Scientist: The target is a bacterial L,D-TPase catalytic domain-containing protein.

Target sequence: MASAPVRQIAHWAIHSADHGQRGVVVVDKRNARVFVFGPDGRLRGAAPVLLGSAIGDHTVPGVGDKPLWQVLPEERTTPAGRFVAEMGRNAQGEDVVWVDYDAAVSMHRVRPHVQSERRLERLATQTVADNRISFGCINLPVGFYENILSPLVRSAGAVVYVLPETRSAAALFGAYEVPTDPGPDAP

Starting minibinder: DEDSEEGYTPEVRELLRQGLELVEQEVPMDVAVDAFAEVAAAAEGLPPAVRARLERRMQRTLLNAGNF

Here is the predicted structure of the unmutated complex.
Amino acid sequence: MASAPVRQIAHWAIHSADHGQRGVVVVDKRNARVFVFGPDGRLRGAAPVLLGSAIGDHTVPGVGDKPLWQVLPEERTTPAGRFVAEMGRNAQGEDVVWVDYDAAVSMHRVRPHVQSERRLERLATQTVADNRISFGCINLPVGFYENILSPLVRSAGAVVYVLPETRSAAALFGAYEVPTDPGPDAP
Amino acid sequence: DEDSEEGYTPEVRELLRQGLELVEQEVPMDVAVDAFAEVAAAAEGLPPAVRARLERRMQRTLLNAGNF
């Protein structure tokens, strides 16, 4: 289920208390999945996600301030890093979970308004490449957003670890190996 | 009025109309974005306030139409 980097980062975050008293959200860009843990370190759920269409771990400076037609295809990345999640609203007034507010990257419900993009179908496939379509935001299944992610952020808060896809996750976060690999209910 | 076309050239009006029509027809967002890039390019010589109003309208239209 969870890849080795996801398990390592989740275990490290809990063991080191890097998350404080918040929940832990791990976004696995290589496999286009999200994993949500409560503050107690227990997994609350996992789901497929849609991600930025460009492969890459960095935000081009100023990208969040650009009009959409100035965001080049290679700039449409979902950035890797550690983010403290915040509930907020997008420009349309819909609630979102801000990940990198300055880059305009949020976690939000998938909206299948543009049928030719087939966003609901892409979420349903096992193919990771199908999940690379956004300008950078992380699109979640509606039920997962409403029942798992949003309630966590609203209650305990969450730290979001977006795993890199071009380098080692352990190196990016400075994560050490946790010596014990507990059962399915542990990070 | 954010939707006012006062100060647009005929070229900008026509390109904008085409872009708005593409959004209404639910084309992929990258196609719609490219159409609005052409509008913005045609508008480079307009007064800054007119360009800003045009750009706000185009941005709002894209954000309302899709997920980003």

Colleague: All the structures and binding outcomes here are computed, not measured.

Scientist: What does M29A do to the starting binder?

Colleague: It ranks lower. Binder Ala29 keeps the backbone hydrogen bond to target Glu117 but loses methionine's packing against that residue, which probably explains the drop.

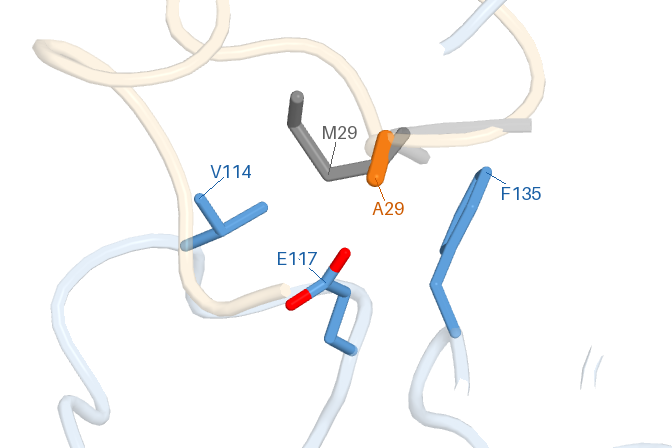
M29A near target Val114, Glu117 and Phe135, with the old side chain gray, the new one orange and target residues blue. Throughout, dashed lines are the polar contacts of just the one model drawn; some don't hold up in repeat predictions, and the text doesn't count them.

Scientist: And V27E together with M29A?

Colleague: This also ranks below the start. Neither position holds a lasting target contact now, and backbone hydrogen bonds to target Ser116 and Cys137 disappear, although one forms to Gln92.

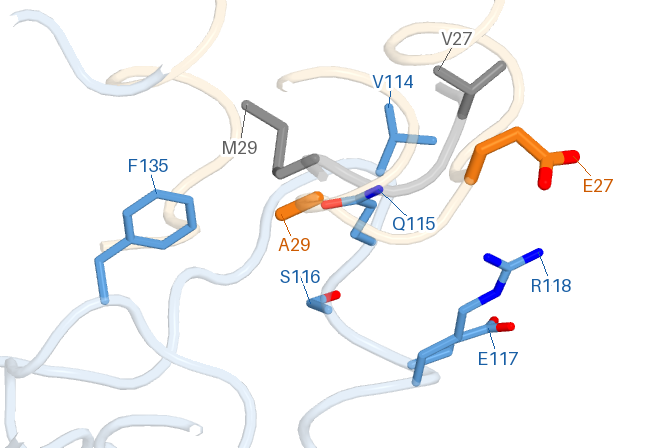
M29A and V27E near target Ser116, Glu117 and Phe135.

Scientist: What about E26Q, V27E and N67P?

Colleague: That ranks higher and becomes the working design. Binder Gln26 adds a hydrogen bond to target His113's backbone, and binder Phe68 gains a backbone bond to target Ser134. Binder Pro67 still rests against target Arg111 and Arg119, but loses asparagine's His108 contact and Arg111 hydrogen bond. Proline may stiffen the tail, though no single mutation can take the credit.

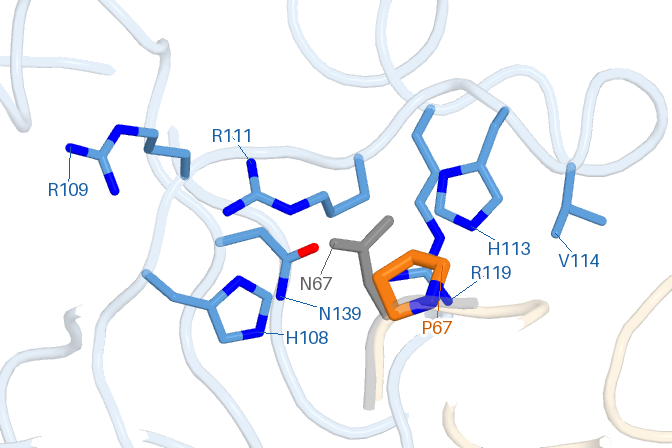
N67P near target His108, Arg111 and Arg119.

Scientist: How do E27P and F68W fare on that background?

Colleague: They are predicted to destabilize the complex greatly. Binder Trp68 still meets target Leu68 and Phe135, but its backbone bonds to Ser134, Phe135 and Gly136 vanish. Binder Gln26 also loses its bond to target Ser116. The larger ring may displace the tail, or proline may distort its own loop.

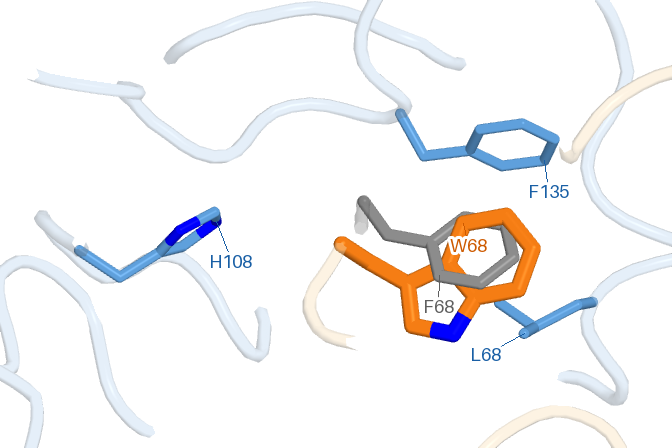
F68W near target Leu68, His108 and Phe135.

Scientist: What happens with E27R, A40K and Q59E?

Colleague: The design ranks far lower, with no reliable placement on the target. Previously, binder Ala40 and Gln59 lay against target Trp69, and Gln59 hydrogen-bonded to target Leu68's backbone. Charges may be poorly tolerated around that hydrophobic patch, and glutamate lacks glutamine's hydrogen-bond donor.

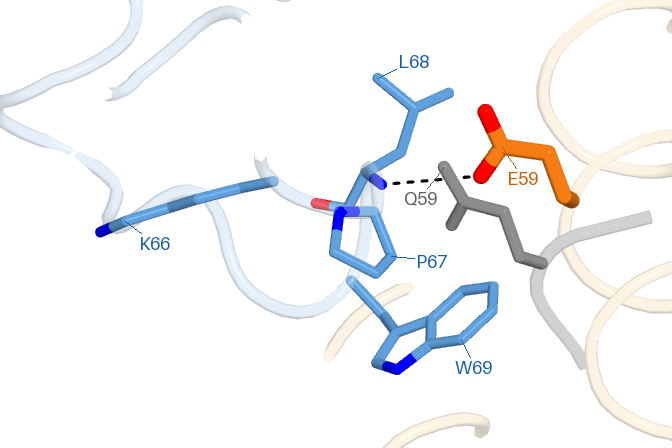
Q59E near target Pro67, Leu68 and Trp69.

Scientist: And D30W with F68Q?

Colleague: By the model, binding is much less likely. Binder Trp30 finds no stable contact, where aspartate grazed target Arg76. Binder Gln68 still reaches target Leu68 and Phe135, but the binder shifts, and its Gln26, Pro28 and Met29 lose contacts with target Ser116 and Glu117.

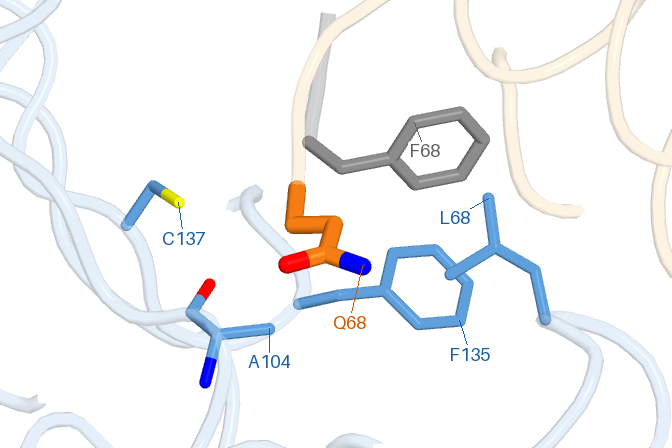
F68Q near target Leu68, Phe135 and Cys137.

Scientist: What comes of E27Y and D30F?

Colleague: They rank far lower. Like the acids they replace, the rings only brush the target, at Val114, Ser116 and Arg76, so their bulk seems to buy little. Meanwhile, binder Phe68 loses backbone bonds to target Ser134 and Phe135.

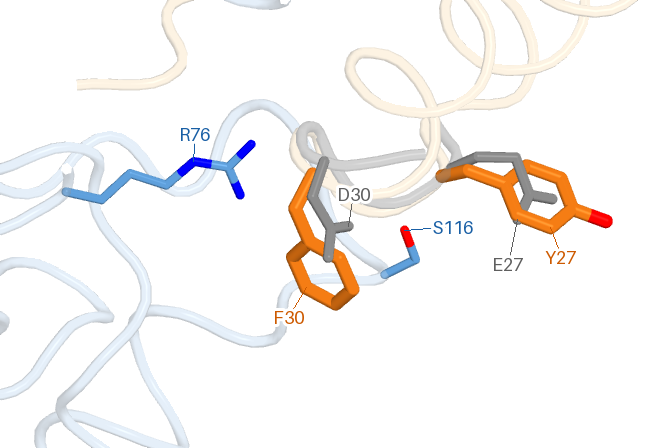
E27Y and D30F near target Arg76 and Ser116.

Scientist: How about G66Y?

Colleague: It is predicted to stabilize the complex and joins the working design. Binder Gly66 hardly reached target His113 and Val114, whereas tyrosine lies against Val114, plausibly covering hydrophobic surface. Nearby contacts rearrange: binder Met29 packs against target Phe135 instead of Glu117, and binder Leu63 and Pro67 gain contacts with target Gln92 and His113, respectively. Some of the tail's backbone bonds are lost.

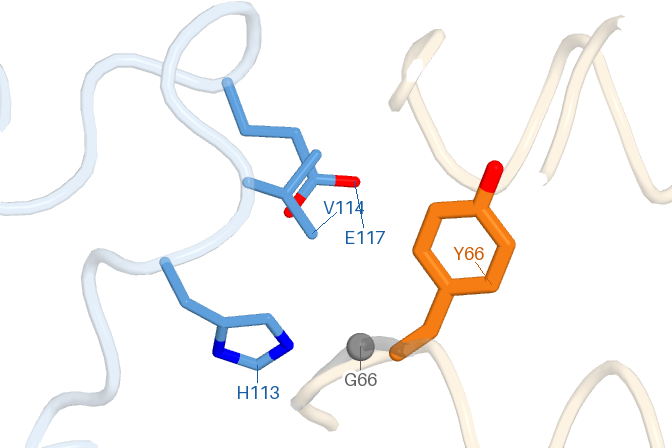
G66Y near target His113, Val114 and Glu117.

Scientist: What do N64Q, P67G and F68Y do from there?

Colleague: The ranking falls sharply. Binder Gly67 gives up proline's packing against target Arg111, His113, Val114 and Arg119. Binder Tyr68 still packs against the target but lacks phenylalanine's backbone bonds. New backbone bonds to target Gln92 and Arg111 apparently cannot compensate for what may be a floppier tail.

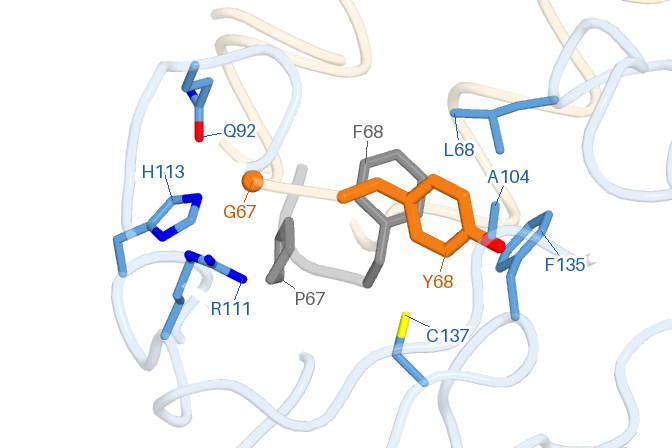
F68Y and P67G near target Leu68, Arg111, His113 and Phe135.

Scientist: And the combination E27I, F36E and E55S?

Colleague: The model finds it far less likely to bind and cannot settle on a bound arrangement. Binder Phe36 and Glu55 both leaned against target Trp69. Replacing one with a charge and shortening the other probably undermines that packing.

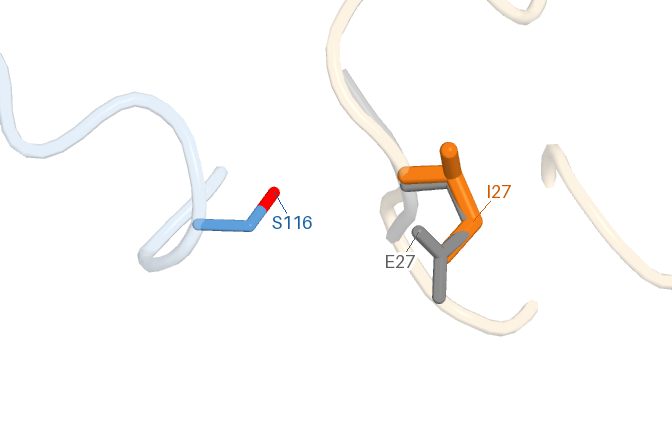
E27I near target Ser116, with the variant overlaid on the earlier design's pose.

Scientist: What does N64D change?

Colleague: The ranking is essentially unchanged, so the working design keeps Asn64. Either side chain only skims target Gln92, suggesting little depends on this choice.

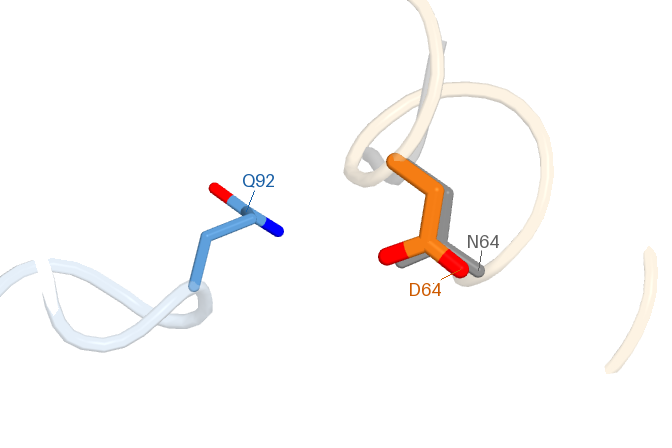
N64D near target Gln92.

Scientist: What about M29A with D34E?

Colleague: This pair ranks higher, and both mutations enter the working design. Binder Ala29 keeps its backbone bond to target Glu117, while binder Phe68 takes over from methionine against target Phe135, losing backbone bonds to Arg119 and Asn139. Methionine may be dispensable now that it no longer packs against Glu117. However, binder position 34 has no persistent contact before or after, and the contacts don't clearly explain the gain.

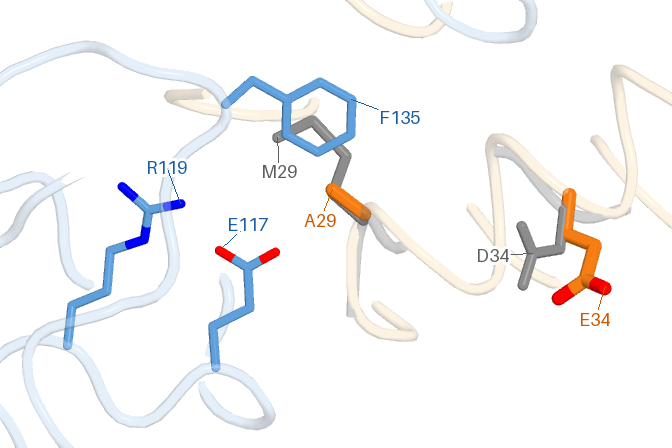
M29A and D34E near target Glu117, Arg119 and Phe135.

Scientist: How does F36R fare?

Colleague: It is predicted to destabilize the complex severely, leaving no trustworthy pose. This mutation isolates binder Phe36, and suggests that its ring gives target Trp69 a nonpolar partner that charged arginine cannot replace.

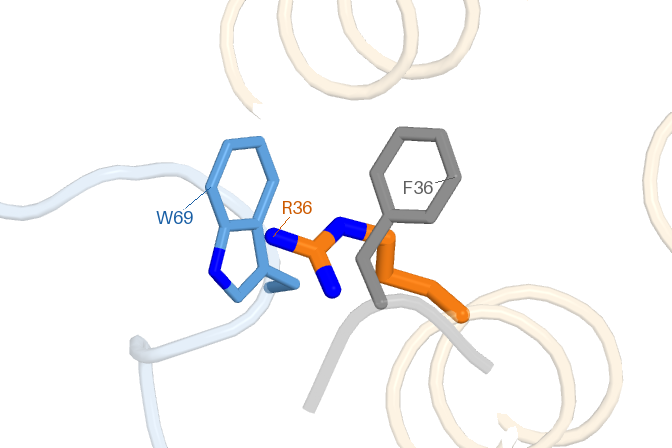
F36R near target Trp69.

Scientist: And E55I plus A65V?

Colleague: That design ranks lower. Binder Ile55 still contacts target Trp69, now joined by binder Ala37, and binder Val65 keeps its backbone bond to target His113. But binder Gln26 and Pro67 lose their His113 contacts, which may be the cost.

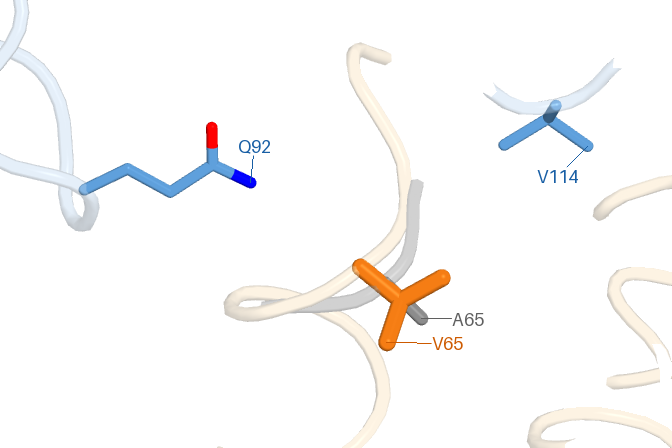
A65V near target Gln92 and Val114.

Scientist: What happens with A40L and F68P?

Colleague: Binding becomes much less likely, by the model. Binder Leu40 stays against target Trp69. Binder Pro68 gains backbone bonds and touches target Cys137, but loses the aromatic ring's packing with Leu68 and Phe135. Binder Val33 also parts from Phe135, so the added hydrogen bonds seem insufficient to replace the hydrophobic contacts.

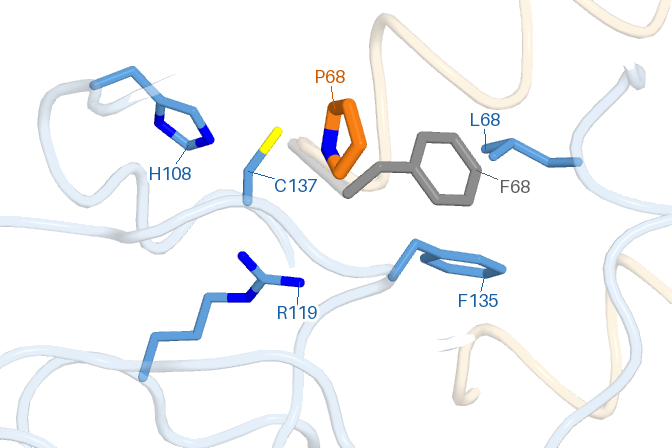
F68P near target Leu68, Phe135 and Cys137.

Scientist: How about E27T, M58V and Q59S?

Colleague: They rank far below the working design. Binder Thr27 remains peripheral and Val58 still meets target Trp69. Binder Ser59, however, scarcely reaches Trp69 and loses glutamine's packing and hydrogen bond with target Leu68. Binder Val33 and Phe36 also lose contacts there, suggesting that shorter side chains loosen the whole patch.

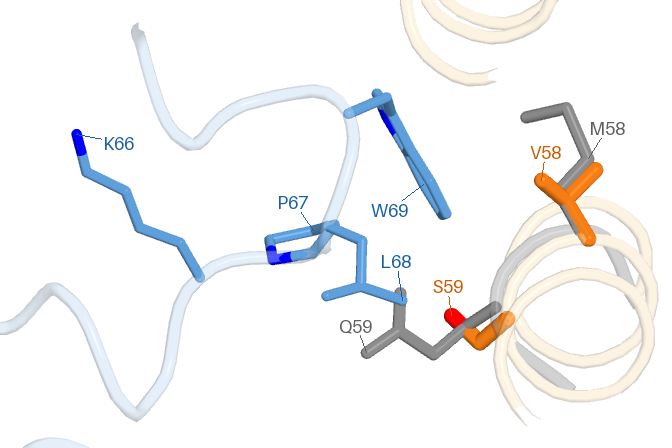
Q59S and M58V near target Leu68 and Trp69.

Scientist: What do D30L, V33Y and Y66R do?

Colleague: A large destabilization is predicted, with no dependable pose to inspect. Binder Val33 sat among target Leu68, Trp69 and Phe135, where tyrosine might be too bulky. Arginine may also be a poor substitute for binder Tyr66 against target Val114.

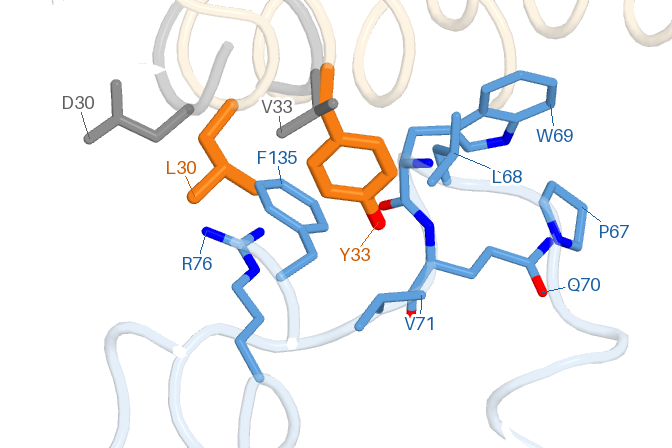
V33Y and D30L near target Leu68, Trp69, Arg76 and Phe135, overlaid on the earlier design's pose.

Scientist: And P28A, D30A and Y66K?

Colleague: This ranks far lower, and its position on the target is uncertain. It removes the rings of binder Pro28 and Tyr66, which rested on target Ser116 and Val114, respectively. Either loss could matter, as could removing binder Asp30 near target Arg76.

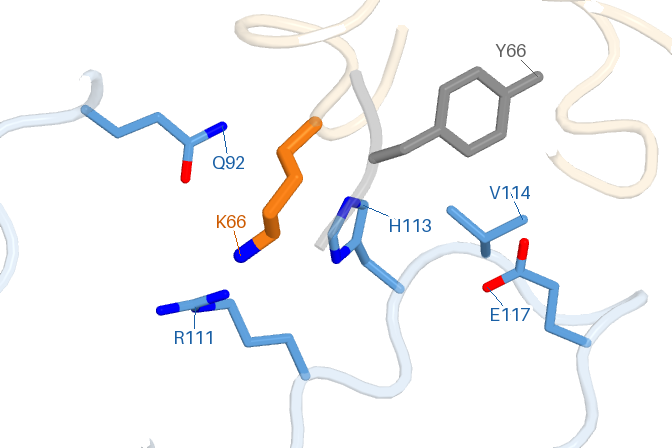
Y66K near target His113, Val114 and Glu117, overlaid on the earlier design's pose.

Scientist: Which design is best overall?

Colleague: The one carrying E26Q, V27E, M29A, D34E, G66Y and N67P. It ranks far higher than the start, and its interface is predicted with confidence.

Final sequence: DEDSEEGYTPEVRELLRQGLELVEQQEPADVAVEAFAEVAAAAEGLPPAVRARLERRMQRTLLNAYPF

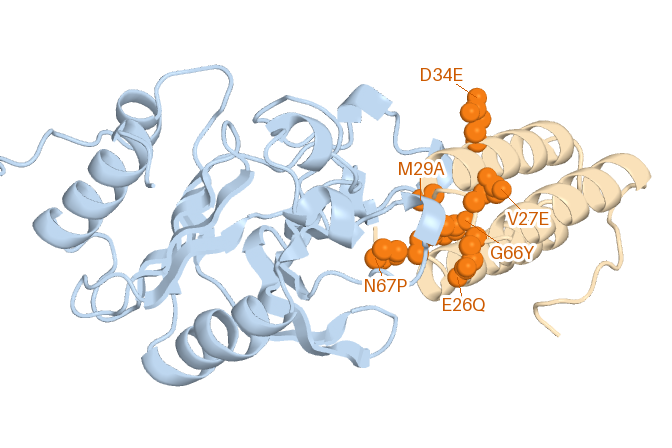
The whole final complex, with the target pale blue, the binder pale orange and side chains that differ from the start as orange spheres.

Scientist: So what does this target want from a binder?

Colleague: The predictions favor a mostly nonpolar cradle around target Leu68 and Trp69. The binder builds it from aromatic Phe36, compact Val33 and Ala40, and the longer Met58, Leu62 and Leu63. Its Glu55 adds packing, and Gln59 supplies an amide that reaches the target backbone.

They also favor rings in the binder's tail: Tyr66 against target Val114, Pro67 against target Arg111, His113 and Arg119, and Phe68 against target Leu68 and Phe135. Binder Gln26, Pro28, Ala29 and Ala65 hold the target's stretch from His113 to Glu117, largely through hydrogen bonds involving backbone atoms. Alanine at binder position 29 is favored only alongside the later mutations.

The clearest thing to avoid is a charge at binder position 36. Evidence from combined mutations also argues against replacing binder Phe68, Gln59 or Asp30, putting glycine at 67, or putting a positive charge at 66.